The target was a GNAT acetyltransferase domain-containing protein from Atopomonas hussainii: MSSDYQLRCLDEQRWPLLNKFYKTHHTKLRANKHSQAWVLMANEHWLAVLNLAPCSAGAFLGGVFVPPTLRGKGFSRELISRVQTQAEQPLWLFCAPELSALYQRCGFLPCQDLPADLQERLTRYQQHKSLIAMHWQK

The starting binder was a nanobody: QVQLQESGGGLVQAGGSLRLSCAASGSTFSINPGGWYRQAPGKQRELVAVILDDDIKYADSVKGRFTISRDNAKNTVYLQMDSLRPEDTAVYYCNALSDPGLERRYWGQGTQVTVSS

The site included the target's loop R71 to G74, helical residues F75 to R77 and E98 to R105, and loop residues near H26 and K129. All structures and binding outcomes here were computed, not measured. Numbering runs sequentially along each chain, not by an antibody scheme. Every mutation was made in the binder, on the incumbent, the best design so far.

## Candidate 1: D55N, G101N

In CDR2, D55 formed salt bridges with target R77 and R105 and rested against target L102. In CDR3, G101 grazed target L131. The model said the pair greatly weakened the interface. No reliable pose emerged, and lost charge could not be separated from added bulk as the cause.

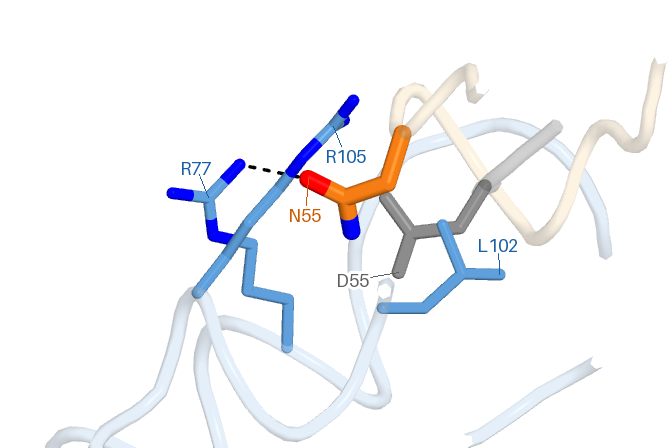
D55N with target R77, L102 and R105; in close-ups the old side chain is gray, the new one orange and the target's residues blue. These views use one predicted model apiece and draw its polar contacts as dashes; a bond that most other predictions lack is treated as absent in the text.

## Candidate 2: D55H

D55H alone replaced that same arginine-bridging aspartate. The prediction was severely impaired binding. The complex could not be placed confidently; a bulky, largely neutral ring probably fitted poorly beside the two arginines.

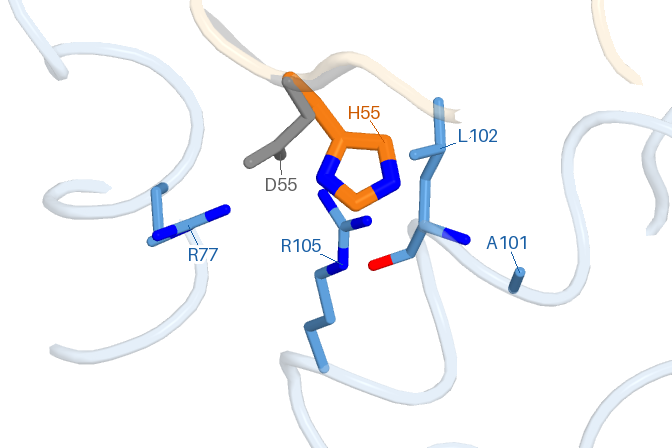
D55H laid onto the earlier pose, with target R77, A101, L102 and R105.

## Candidate 3: K57D

K57D reversed the charge of a CDR2 residue lying against target A101. It produced tighter predicted binding and became the incumbent. D57 kept that contact and took over the salt bridge to target R105 from binder D55, while framework N72 gained a hydrogen bond to the target's R71 backbone. Replacing a positive charge near an arginine with a negative one probably explained the gain.

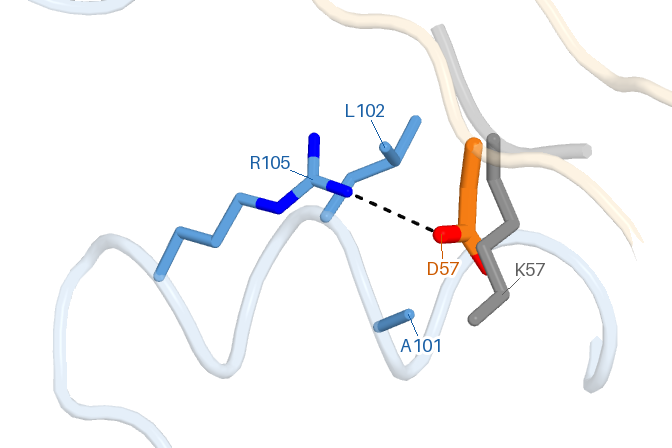
K57D with target A101, L102 and R105.

## Candidate 4: D53E, I56W

In CDR2, D53 touched target V66, paired with R71 and hydrogen-bonded to S76. Binder I56 bonded to target R105 through its backbone. The modelled interface was worse than the incumbent's. E53 lost both polar contacts, whereas W56 kept the backbone bond and D55 regained its bridge to target R105. The longer acid may have fitted badly, though the tryptophan could also have contributed.

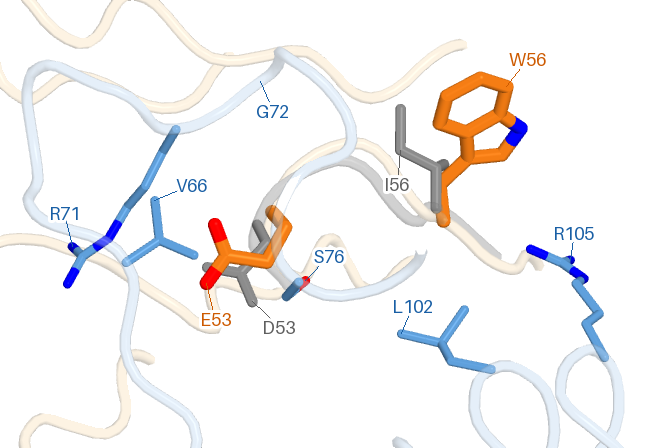
D53E and I56W with target V66, R71, S76 and R105.

## Candidate 5: N95G, G101S

Within CDR3, N95 only brushed target E98, and G101 had no lasting contact. The model said these mutations weakened the interface. Neither new residue engaged the target steadily, and binder N72 lost its bond to target R71. The loop's shape may have changed, but the contacts explained little.

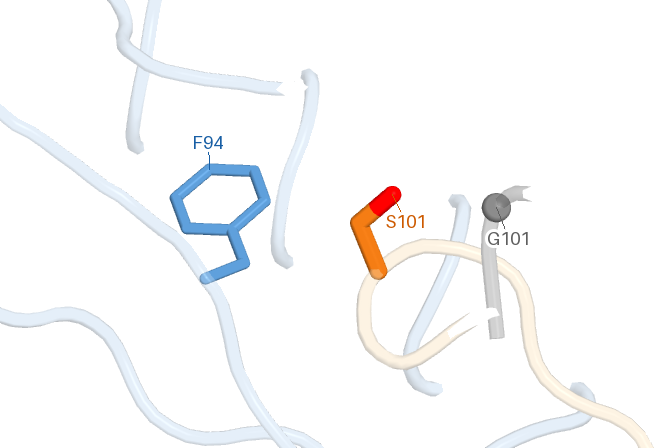
G101S near target F94, with the old binder laid onto the new pose.

## Candidate 6: D54Q, R105F

D54 in CDR2 lay against target G72 and G74, bonding to the latter's backbone. The binder's R105, in CDR3, paired with target E98. Binding was predicted to be badly impaired. No dependable pose remained. Phenylalanine cannot form a salt bridge, and glutamine may have been too long for the glycine-rich loop.

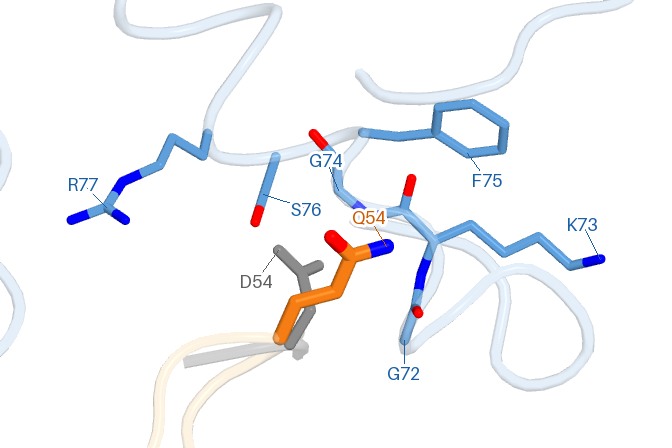
D54Q laid onto the earlier pose, with target G72 to R77.

## Candidate 7: D55V, L97Y, D99N

Binder D55 and CDR3's D99 formed salt bridges with target R77 and R71 respectively, while binder L97 skimmed target A96 and E98. The three mutations gave much looser predicted binding. The pose was unresolved. Removing two acids from a basic surface was a plausible cause, as was crowding by tyrosine.

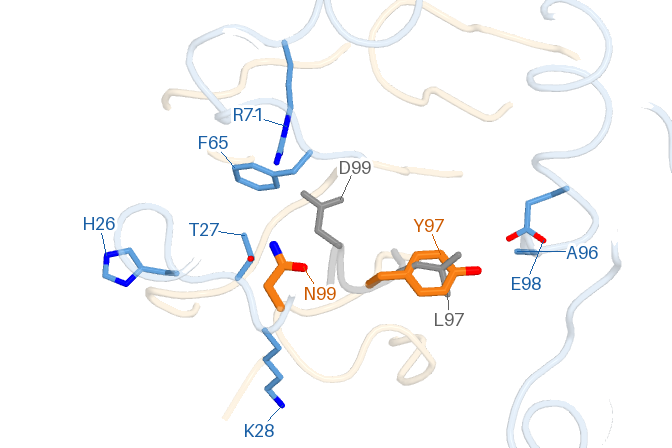
D99N and L97Y laid onto the earlier pose, with target F65, R71, A96 and E98.

## Candidate 8: D54N, D57Y, D99G

These mutations removed three binder aspartates: D54 at the target's glycine-rich loop, D57 paired with target R105, and D99 paired with target R71. The computed interface was far poorer than the incumbent's. With no trustworthy pose, lost charge complementarity was only an inference, and no single mutation could be blamed.

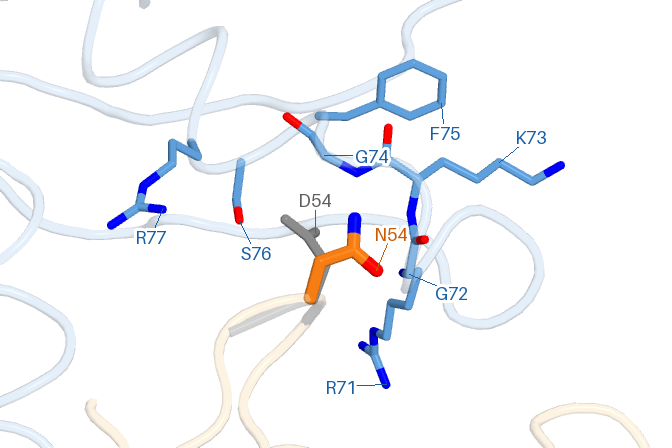
D54N laid onto the earlier pose, with target R71 to R77.

## Candidate 9: L52E, D53S, D54Y

L52 in CDR2 sat against target L99, L102 and Y103, while its neighbours D53 and D54 engaged target R71, S76 and the loop glycines. The model said this set sharply weakened the interface. It found no convincing pose. Burying glutamate in a hydrophobic patch is generally costly, though either accompanying mutation might have mattered too.

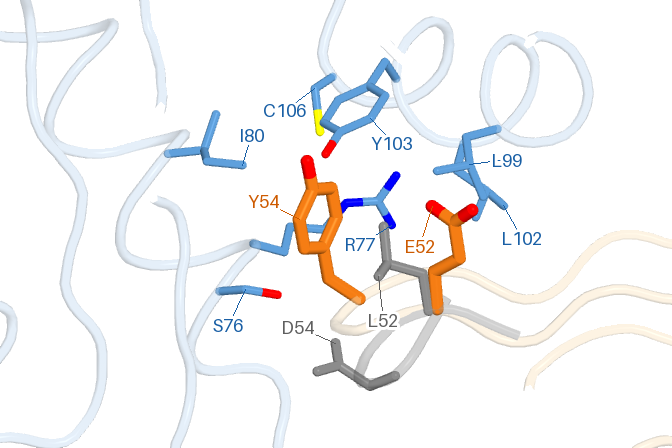
D54Y and L52E laid onto the earlier pose, with target S76, R77, L99, L102 and Y103.

## Candidate 10: F29S, S30D, P100D

In CDR1, F29 had no stable contact, and S30 touched target P68 and hydrogen-bonded to R71. In CDR3, P100 leaned on target K28. The model predicted improved binding, and this candidate became the incumbent.

S29 remained unengaged. D30 paired with target R71, while binder D53 gave up that bridge and bonded to the backbone of target G72, F75 and S76. D100 settled against target C95, L99 and Y103, hydrogen-bonding to Y103 and, backbone to backbone, to A96. Proline lacks a backbone NH, so its removal may have enabled this arrangement, but the three mutations shared the credit.

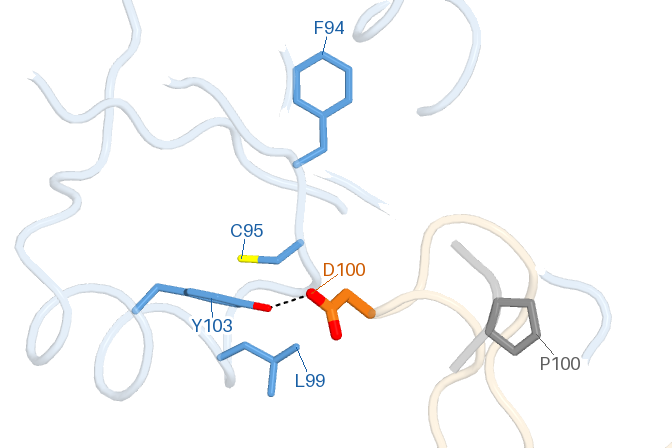
P100D with target F94, C95, L99 and Y103, the old binder laid onto the new pose.

## Candidate 11: P33G, D55N, D100N

P33 in CDR1 touched target L99, D55 again bridged target R77 and R105, and D100 held the contacts just described. The mutations produced roughly equivalent predicted binding, and the incumbent stayed.

G33 lost its contact, but N100 kept all of the aspartate's, and N55 hydrogen-bonded to target R105 and the target's L102 backbone. CDR1 also gained contacts with target H26 to K28. In this setting, similarly sized amides could apparently stand in for both acids.

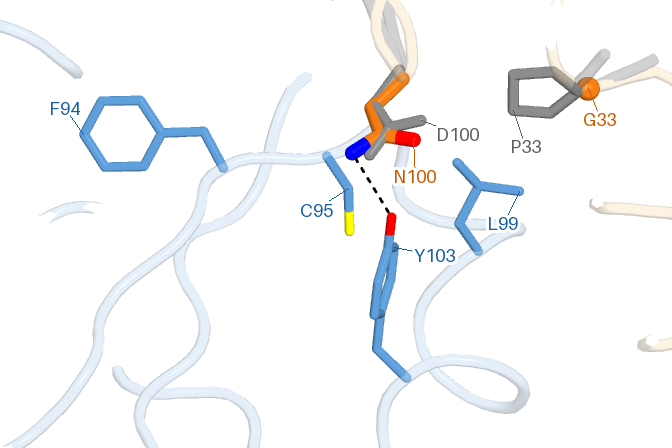
D100N and P33G with target F94, C95, L99 and Y103.

## Candidate 12: R104G

R104G removed a CDR3 side chain that had no persistent target contact. The predicted interface was much worse than the incumbent's. G104 made no contact either, but binder D99 shifted toward target V64 and F65, and D100 lost target C95 and the A96 backbone bond. The effect seemed indirect, perhaps through loop shape.

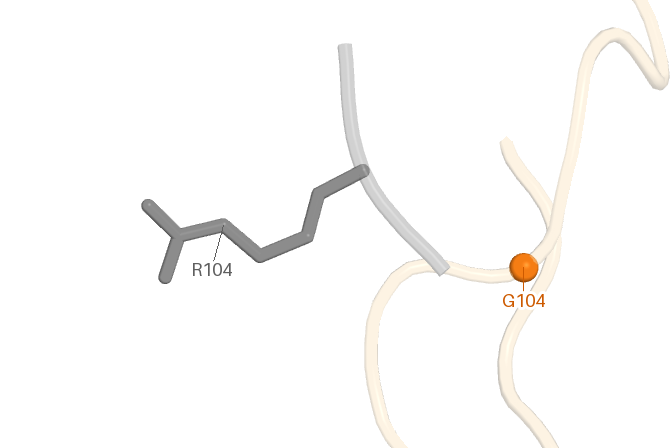
R104G, the old binder laid onto the new pose, with no target residue near enough to draw.

## Candidate 13: E103G

E103, also in CDR3, lightly touched target K28 and K129. The model said E103G substantially weakened the interface. G103 still grazed K129, but binder D100 lost target C95, A96 and L99. Glutamate may have helped position the loop near those lysines.

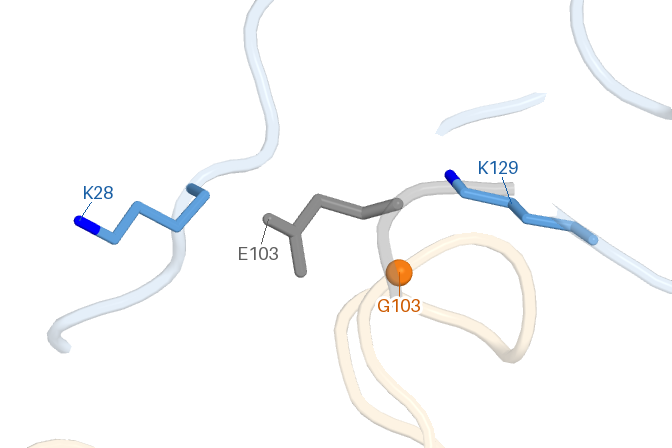
E103G with target K28 and K129.

## Candidate 14: P33V, D54N, L97F

Binder P33 rested on target L99, D54 on target G72 and G74, and L97 on target A96 and L99. The prediction was heavily impaired binding. No credible pose was obtained. Losing the acid or enlarging the leucine might have been responsible, but neither was tested alone.

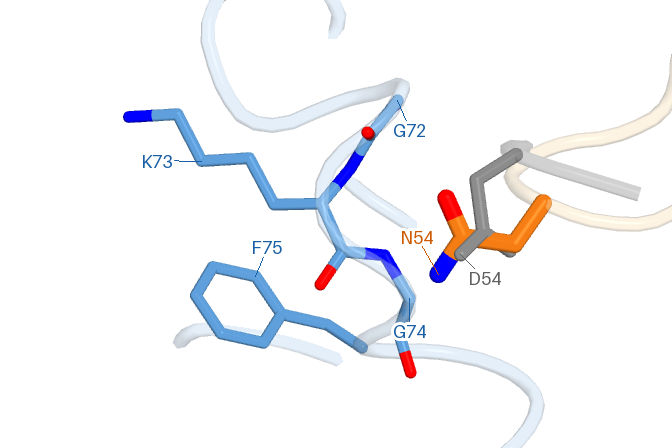
D54N laid onto the earlier pose, with target G72 to F75.

## Candidate 15: P33V, R104G

This pair replaced the proline touching target L99 and the CDR3 arginine that lacked steady contacts. It produced tighter predicted binding and became the incumbent.

V33 kept the L99 contact, and G104 stayed unengaged. Binder S29 reached target H26, and D30 bonded to target T27 and the K28 backbone. Since R104G alone had fared poorly on the same parent, P33V made the difference in this background. Valine may have freed the CDR1 backbone while preserving hydrophobic packing.

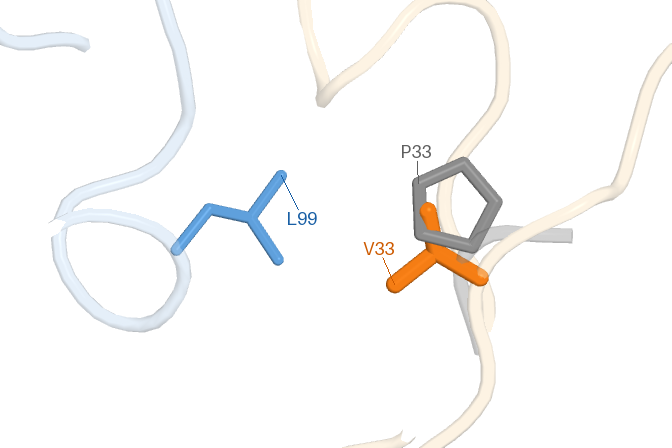
P33V with target L99.

## Candidate 16: T28Q, L102F

T28 in CDR1 brushed target R71. The binder's L102, in CDR3, nestled against target F94, Y125 and L131, with a backbone bond to K129. The modelled interface was far worse than the incumbent's. F102 exchanged target Y125 for F60, Q28 touched target P68, and CDR1 lost its contacts with target H26 to K28. Either larger side chain could have displaced its loop.

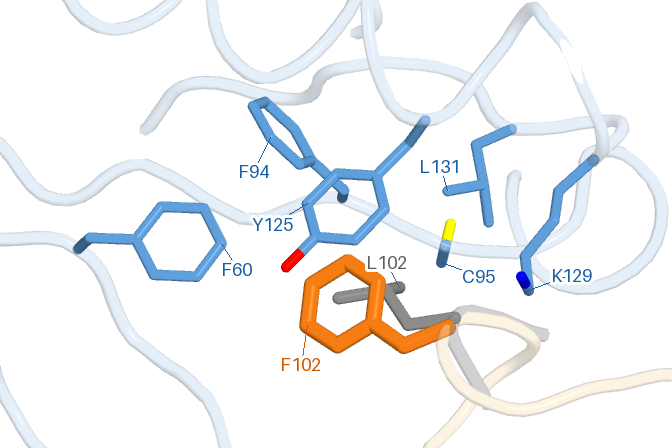
L102F with target F60, F94, Y125, K129 and L131.

## Candidate 17: D53E, D54Y, D57E

Binder D53 bonded to target G72, F75 and S76, D54 lay on the target's loop glycines, and D57 paired with target R105. The model said these mutations severely weakened the interface. The pose was uncertain. Both glutamates preserved charge, so their extra length or the tyrosine's bulk may have been at fault.

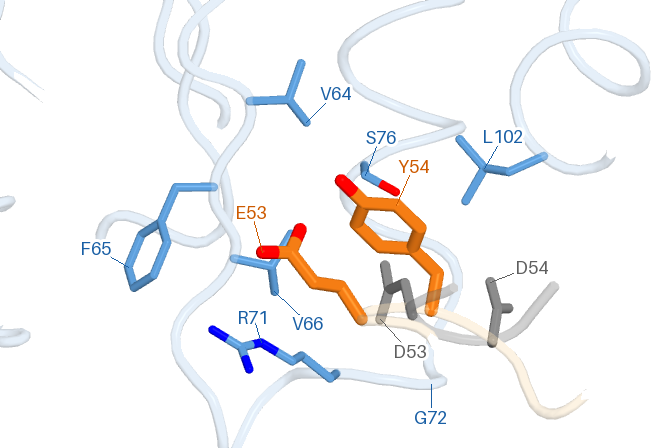
D53E and D54Y with target V66, R71, G72 and S76.

## What the target wants

Candidate 15 was the best overall, carrying F29S, S30D, P33V, K57D, P100D and R104G. It had a confidently modelled interface and far better predicted binding than the start: QVQLQESGGGLVQAGGSLRLSCAASGSTSDINVGGWYRQAPGKQRELVAVILDDDIDYADSVKGRFTISRDNAKNTVYLQMDSLRPEDTAVYYCNALSDDGLEGRYWGQGTQVTVSS

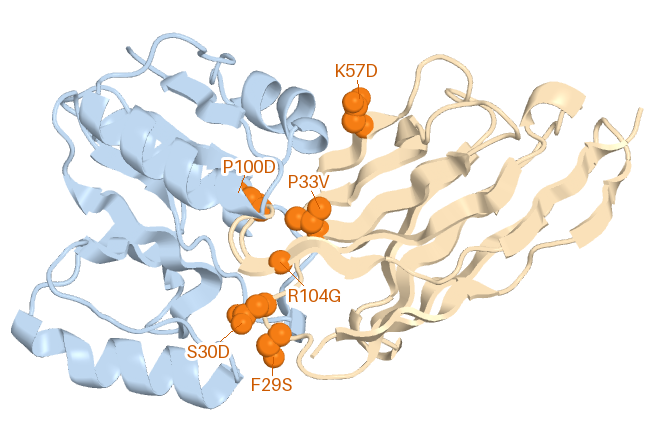
The final complex, target pale blue and binder pale orange, with side chains that differ from the start as orange spheres.

The predictions favored short acids in CDR2: D53 and D54 at the target's G72 to S76 stretch, D55 at target R77, and D57 at target R105. Asparagine was tolerated at 55 in one combination. Elsewhere, binder D30 bonded to target T27 and K28, aspartate or asparagine at 100 engaged target A96 and Y103, and binder Y37 and R105 met target E98.

Moderately sized hydrophobic side chains supplied the packing: V33 and L97 on target L99, L52 on target L102 and Y103, and binder L102 on target F94, Y125 and L131.

The predictions disfavored histidine at 55, glycine at 103, and glycine at 104 without V33. Every candidate that altered D53 or D54 or introduced an aromatic residue also fared worse, although most of that evidence came from combined mutations.